# Designing an antibody Fv against a Methylobacterium PilZ domain protein

The target, from a PilZ domain-containing protein of Methylobacterium: MSENRSLVRRQTFRHAEIIISAALAFTCSVANLTEAGALLLVRSESAVPDVFDLTIGPSDDRHPCRVIWRLPGEVGVCFETTRAEA

The starting Fv: VH: QVQLVQSGAEVKKPGSSVKVSCKASGGTSDRLAFGWVRQAPGQGLEWVGSVIASYGTTNYARKFQGRVTITADKSSNIAYMELTSLRFEDTAVYYCARVYIPRAFLFGLLNPRYMDVWGQGTTVTVSS VL: QSALTQPPSASGSPGQSVTISCTGTYNDDDDDYIFSWYQQHAGKVPKLMIFESFIPHSGVPDRFSGSKSGNTASLTVSGLQAEDEADYYCSSYDDDTERFVFGGGTKLTVL

Predicted starting complex, target first:
Amino acid sequence: MSENRSLVRRQTFRHAEIIISAALAFTCSVANLTEAGALLLVRSESAVPDVFDLTIGPSDDRHPCRVIWRLPGEVGVCFETTRAEA
Amino acid sequence: QVQLVQSGAEVKKPGSSVKVSCKASGGTSDRLAFGWVRQAPGQGLEWVGSVIASYGTTNYARKFQGRVTITADKSSNIAYMELTSLRFEDTAVYYCARVYIPRAFLFGLLNPRYMDVWGQGTTVTVSS
Amino acid sequence: QSALTQPPSASGSPGQSVTISCTGTYNDDDDDYIFSWYQQHAGKVPKLMIFESFIPHSGVPDRFSGSKSGNTASLTVSGLQAEDEADYYCSSYDDDTERFVFGGGTKLTVL
């Protein structure tokens, strides 16, 4: 019964942070991720700025993001166009 | 802003059936999904089942399979839970809750994650 | 069939921190367990406190935090206050069986 679970991943959930300032970040979850953007699950979609940096997991790498849409508990973002690297 | 209002308390005899309703109001239900959770006196929370009306799916805990039917009416935003062949052990408060399902970014159906809005509960008492 | 195991009770004094654990029976990849925490005061309805294992729900004080490692989630209440006395339930969705599961609950007592 469980054979397809280990072979197929429909989505990845990663602990992430929305960087607001040097002293303030919001915890979020990356519910879907592509080269072009991400779906973020958040506490308050209205508190997320239109443009921000995202850090995913333990990495210090910052991913510049722009909000495309907001729904209760969710923001859809696109990554800045400098994402030629994988 | 979303509120869930449940039907009133019920007293039932063993062997009969009960049908509890749950009406969602105050919000958009583009991903209409409801869970039912019960709590017997002095006991913990126990998931009974859920309906994801937008996906056309229902799922029930094994313990209730064959005795429970959960439905939802998309046009009225009302969910129902019917439990048949009632036993004394079915005496509990029955809660409905809105099941949160994330929007898929590219494709596919995302799994339910949690229950963010809860109804006030409906006490069902099974006694002779 | 998944089960979530919680200690039946926990306690602390005002101002202290208390951590409540919740352990799943499946030791799948860490990404498979996504936990929620619910608070229930006596005679009241449950309230979502933490979702996505880590995120406090809107209106929940920041002194409530969630974490996870493998199949074990933790709810930490820092700066414990009298109103934190309640039952706390963890929950997760098992996508193999397409079912929610709740832990047995932890009664938190504030001394």

The site spans strands carrying H15, T27 to S29, L39, L41, W69, L71 and E74, with loops contributing Q11, F13 and R43. Initially, CDR-H3 covers the region around L41, W69 and E74, while the light chain meets F13, H15, S29 and R43.

Antibody residues carry H: or L: and are numbered sequentially along each chain; unprefixed residues are the target's. All structures and binding effects here are computed, not measured.

## Round 1

We begin with L:I34P/L:F54Y. L:I34 in CDR-L1 rests against F13, and L:F54 in CDR-L2 against H15.

Predicted affinity increases sharply, making this the running best. The tyrosine keeps H15 and adds T27, while the proline has no stable contact. The Fv shifts, bringing H:A104 onto L39 and W69 and breaking the H:R31 salt bridge to E74. Better seating may explain the gain, but neither edit is isolated.

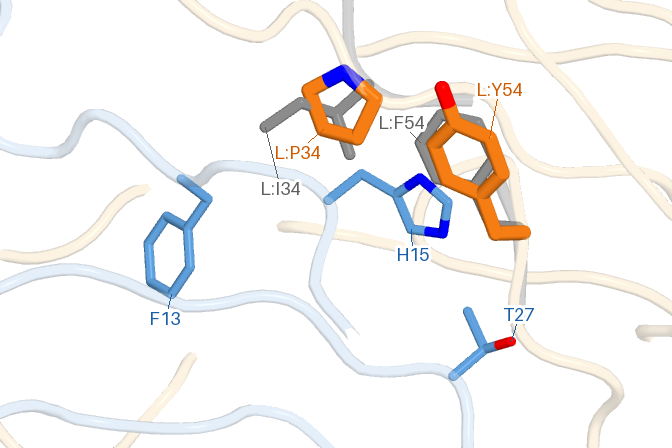
L:I34P/L:F54Y near F13, H15 and T27, with old side chains gray, new ones orange and target residues blue. These views use one predicted model apiece and draw its polar contacts as dashes; a bond that most other predictions lack is treated as absent in the text.

## Round 2

In H:L110M/L:Y33E, the CDR-H3 leucine touches Q11, while the CDR-L1 tyrosine has no lasting partner.

The pair scores below the running best and is dropped. Methionine adds F13 and glutamate finds nothing, but in the altered pose H:A104 leaves L39. That lost packing may outweigh the additions, which include a salt bridge from L:D95 to R10.

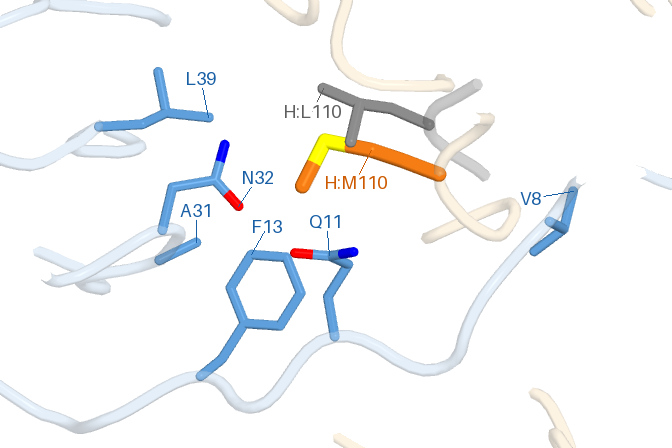
H:L110M with Q11, F13 and L39.

## Round 3

H:A104L/H:R113M changes two CDR-H3 residues: the alanine against L39 and W69, and the arginine against F13.

The calculation strongly disfavors this variant. Leucine keeps only L39, methionine makes no consistent contact, and the Fv moves. Extra bulk may crowd the loop against the strands, though losing the arginine could matter as much.

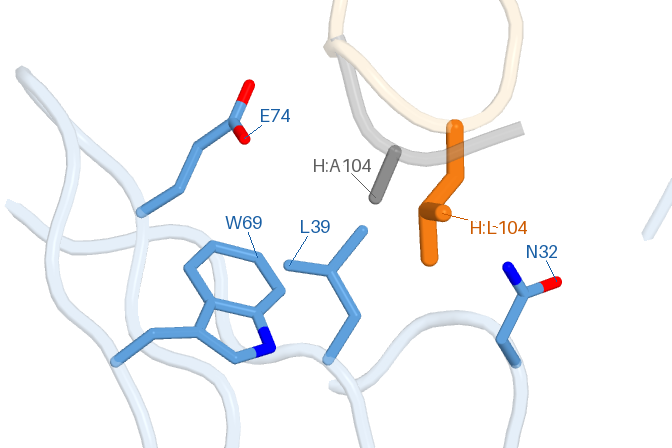
H:A104L among N32, L39, W69 and E74.

## Round 4

Next is H:A53P/H:F105L, in CDR-H2 and CDR-H3. Neither residue holds a persistent contact in the running best.

The modelled interaction gets stronger, and both edits carry forward. Neither new side chain engages the target steadily, but the pose adjusts. H:Y100 hydrogen-bonds to the P72 backbone, and H:R113 trades F13 for L41 and a hydrogen bond to the T12 backbone. The benefit looks indirect, perhaps through loop shape.

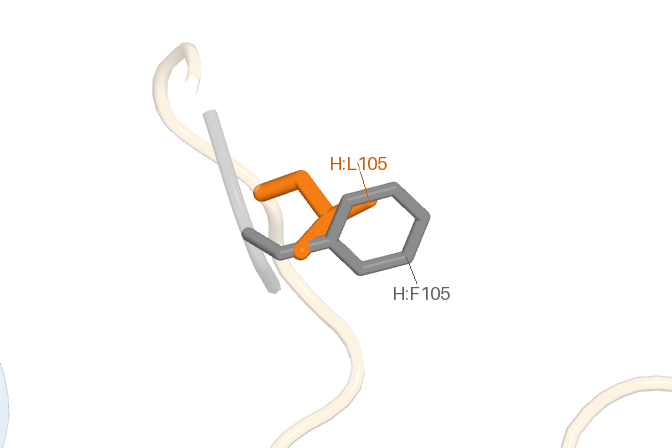
H:F105L, with no target residue near enough to draw.

## Round 5

H:L109M/L:E52N/L:Y54Q replaces a CDR-H3 leucine that grazes L7, V8 and Q11, plus two CDR-L2 residues. L:E52 hydrogen-bonds to S29 and lies against L41; L:Y54 contacts F13 and H15.

By the model, this design is far less likely to bind, and it is discarded. It cannot be placed reliably, so its contacts are unknown. Shortening the glutamate and removing the ring plausibly undermine the light chain's footing.

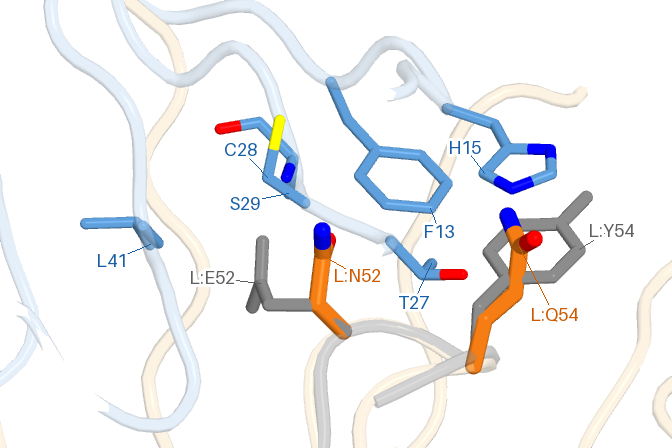
L:E52N/L:Y54Q overlaid on the earlier pose, near F13, H15, S29 and L41.

## Round 6

L:Y54T/L:P56I stays within CDR-L2. The tyrosine sits against F13 and H15, and the proline makes a backbone hydrogen bond with R43.

Predicted affinity decreases steeply. Threonine keeps H15 and hydrogen-bonds to T27 but loses F13; isoleucine retains the R43 bond and adds packing there. CDR-H3 meanwhile loses hydrogen bonds to P72, E74 and Q11. A small polar group may be a poor substitute for the ring, and removing proline may loosen the loop.

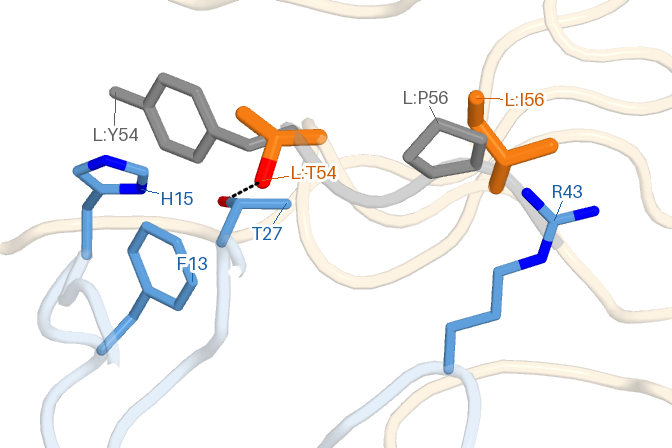
L:Y54T/L:P56I beside F13, H15, T27 and R43.

## Round 7

The edits are H:Y55F/H:L109I/L:P34L. H:Y55 in CDR-H2 has no regular partner, H:L109 brushes L7, V8 and Q11, and L:P34 by now rests on F13.

This scores far below the running best. Neither new heavy-chain residue holds a contact, and L:L34 meets R14 instead of F13. The Fv moves, losing the H:Y100 bond to P72 and the H:N111 bonds to Q11. The larger residue at L:34 may be displacing it.

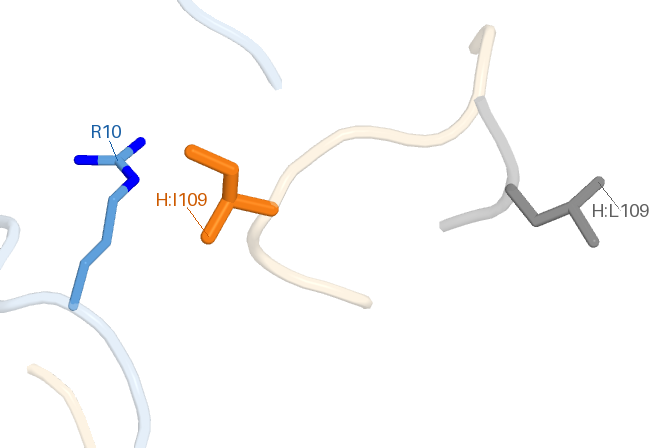
H:L109I near R10, with the old binder superposed on the new pose.

## Round 8

H:L106N/L:I55T makes two hydrophobic residues polar. H:L106 in CDR-H3 has no stable contact, whereas L:I55 in CDR-L2 nestles against T27, C28 and R43.

The modelled interaction gets much weaker. Asparagine stays unengaged and threonine keeps only T27. The pose changes, and CDR-H3 loses bonds to P72 and Q11. Reduced packing at L:55 is the more direct explanation, though not isolated.

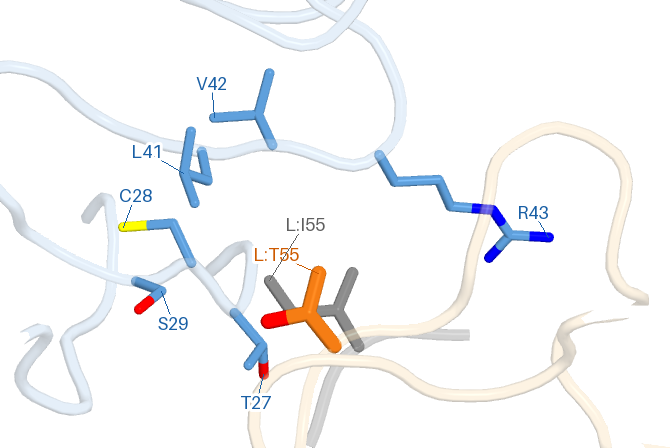
L:I55T with T27, C28 and R43.

## Round 9

H:L106I/H:F107M exchanges neighboring CDR-H3 residues, neither in sustained contact with the target.

Predicted affinity is essentially unchanged, so the running best stays. The replacements form no lasting contacts either, and H:R113 slips off L41. This stretch seems to tolerate hydrophobic exchanges.

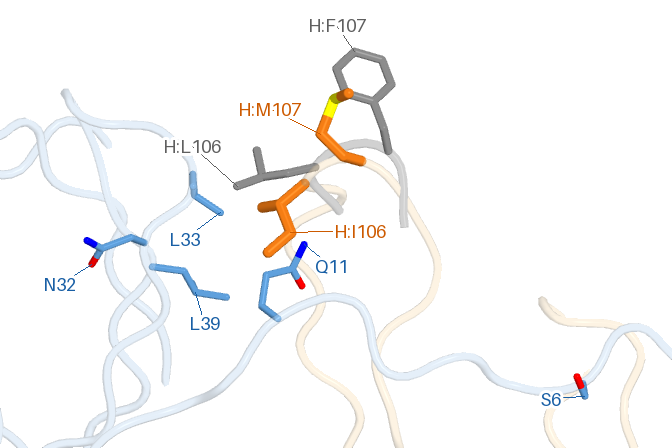
H:L106I/H:F107M near Q11, N32 and L39.

## Round 10

H:F107I/H:N111T pairs the same phenylalanine with a CDR-H3 asparagine that holds Q11 through packing and both backbone and side-chain hydrogen bonds.

The variant is disfavored by the calculation. Isoleucine gains no partner, and threonine still hydrogen-bonds to Q11 but loses the backbone bond and packing. Bonds from H:Y100 to P72 and L:P56 to R43 also disappear. A branched threonine may not reproduce asparagine's geometry.

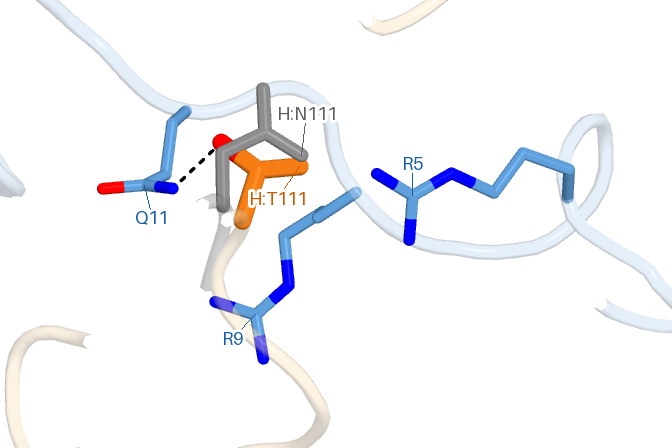
H:N111T beside R5, R9 and Q11.

## Round 11

In H:A104G/H:L106D/L:Y54F, the alanine touches L39 and W69 and has a backbone hydrogen bond with E74. The leucine is unengaged, and the tyrosine contacts F13 and H15.

The combination scores above the running best and replaces it. Glycine gives up the packing but keeps the E74 bond, aspartate skims W69, and phenylalanine retains F13 and H15. A shift brings L:D32 onto F13. The tyrosine hydroxyl appears dispensable, and glycine may help the loop settle, but the contributions cannot be separated.

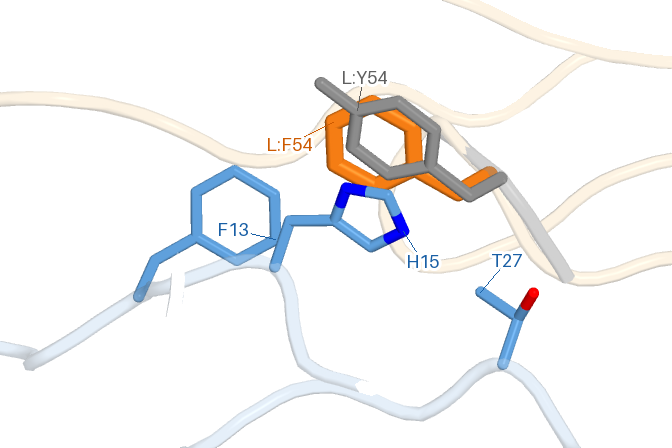
L:Y54F with F13, H15 and T27.

## Round 12

H:T57V/H:R103Y/H:R113W alters a CDR-H2 threonine without stable contacts and two CDR-H3 arginines. H:R103 lies on L71 with a backbone bond to E74; H:R113 bonds to the T12 backbone and touches L41.

Predicted affinity decreases greatly, and no trustworthy pose emerges. Bulky rings probably cannot replace arginine's flexible reach and polar tip, although there are no contacts to test that idea against.

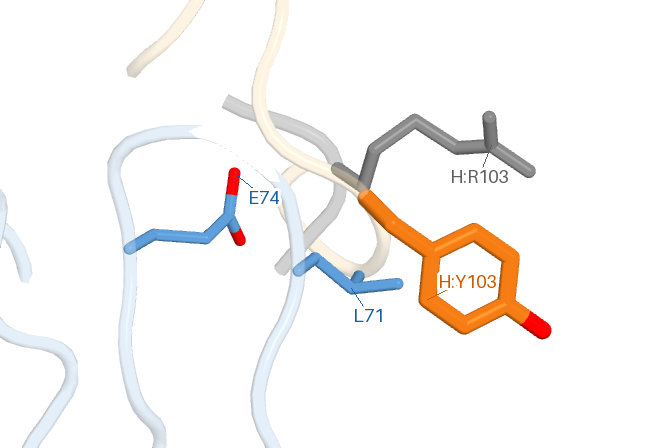
H:R103Y overlaid on the earlier pose, beside L71 and E74.

## Round 13

Now comes H:Y100L/H:L109E/L:P34F. H:Y100 rests on G73 and hydrogen-bonds to E74 and the P72 backbone. H:L109 grazes R9, and L:P34 sits against F13.

The model makes this one much less likely to bind. Leucine only brushes E74, glutamate finds no steady partner, and phenylalanine meets R14 as the pose moves. Leucine's side chain cannot supply tyrosine's hydrogen bonds, and bulk at L:34 again seems to pull the light chain off F13.

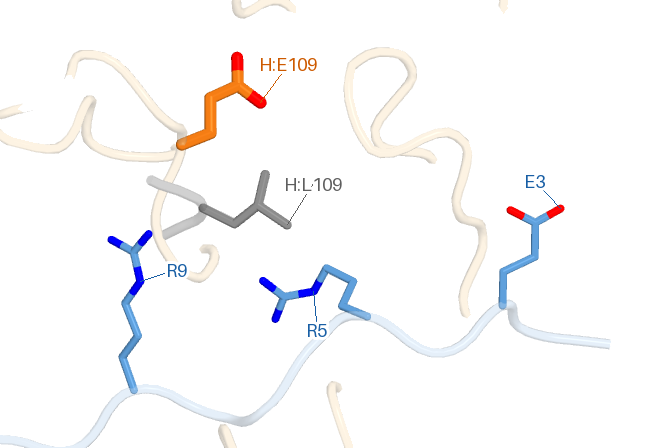
H:L109E near E3, R5 and R9.

## Round 14

H:R103N/L:F54Y/L:I55L changes the arginine on L71 and E74, the ring on F13 and H15, and the isoleucine on T27, C28 and R43.

The modelled interaction weakens. Asparagine and tyrosine preserve their predecessors' contacts, but leucine loses R43, and H:Y100 loses its P72 bond. Isoleucine's shape may matter at L:55, since threonine also lost R43, though the other edits could contribute.

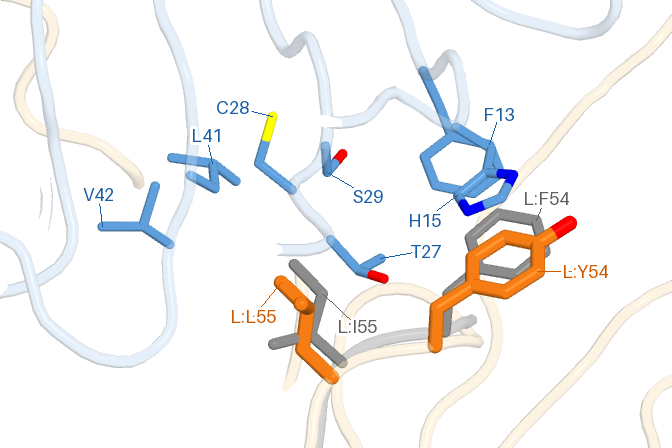
L:F54Y/L:I55L among F13, H15, T27 and C28.

## Round 15

H:G104T/L:P34E replaces the glycine whose backbone bonds to E74 and the proline against F13.

The result scores far below the running best. Threonine hydrogen-bonds to N32 instead of E74, and glutamate scarcely reaches F13. In the shifted pose, H:R113 leaves T12 and L41, and L:D32 leaves F13. Both edited positions probably suit compact residues.

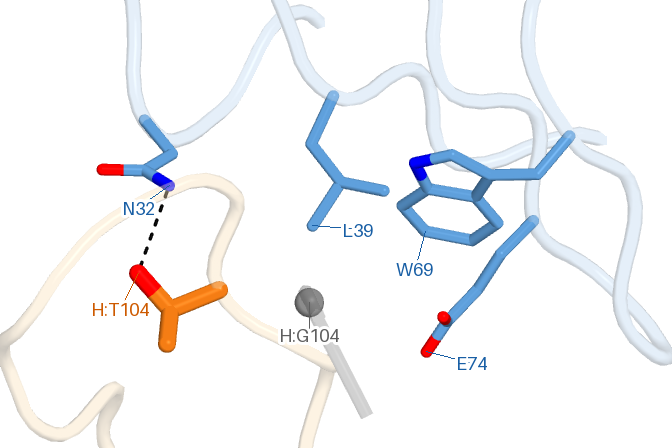
H:G104T with N32, L39, W69 and E74.

## The resulting design and what the target wants

The overall best is the round 11 design: VH: QVQLVQSGAEVKKPGSSVKVSCKASGGTSDRLAFGWVRQAPGQGLEWVGSVIPSYGTTNYARKFQGRVTITADKSSNIAYMELTSLRFEDTAVYYCARVYIPRGLDFGLLNPRYMDVWGQGTTVTVSS VL: QSALTQPPSASGSPGQSVTISCTGTYNDDDDDYPFSWYQQHAGKVPKLMIFESFIPHSGVPDRFSGSKSGNTASLTVSGLQAEDEADYYCSSYDDDTERFVFGGGTKLTVL

It carries H:A53P/H:A104G/H:F105L/H:L106D/L:I34P, with L:54 back to phenylalanine. It scores far above the start, and its interface is confidently predicted.

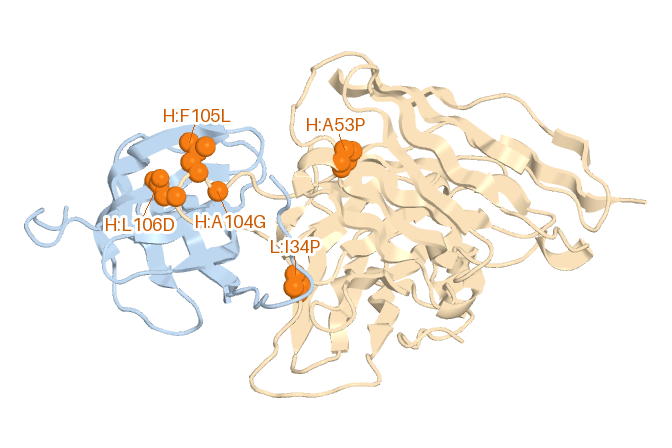
The final complex, with the target pale blue, the binder pale orange and side chains differing from the start as orange spheres.

Because edits always came in groups, single-position preferences are inferences. The predictions favor a CDR-H3 held by hydrogen bonds: tyrosine at H:100 for P72 and E74, the H:103 and H:104 backbone for E74, asparagine at H:111 beside R9 and Q11, and arginine at H:113 for T12. They favor a very small residue at H:104. In the final model, hydrophobic packing surrounds these anchors, with H:P102 on L41, H:L105 on W69 and L71, and the apparently more tolerant H:F107 on N32, A38 and L39.

On the light chain, they favor proline at L:34 against F13, glutamate at L:52 for S29, an aromatic ring at L:54 against F13 and H15, and isoleucine at L:55 across T27, C28 and R43, with the L:P56 backbone bonding to R43.

They disfavor designs with larger residues at H:104 or L:34, nonaromatic polar residues at L:54 or L:55, or hydrophobic replacements for H:Y100 and H:R113. A new peripheral salt bridge does not appear to compensate for disturbing these central contacts.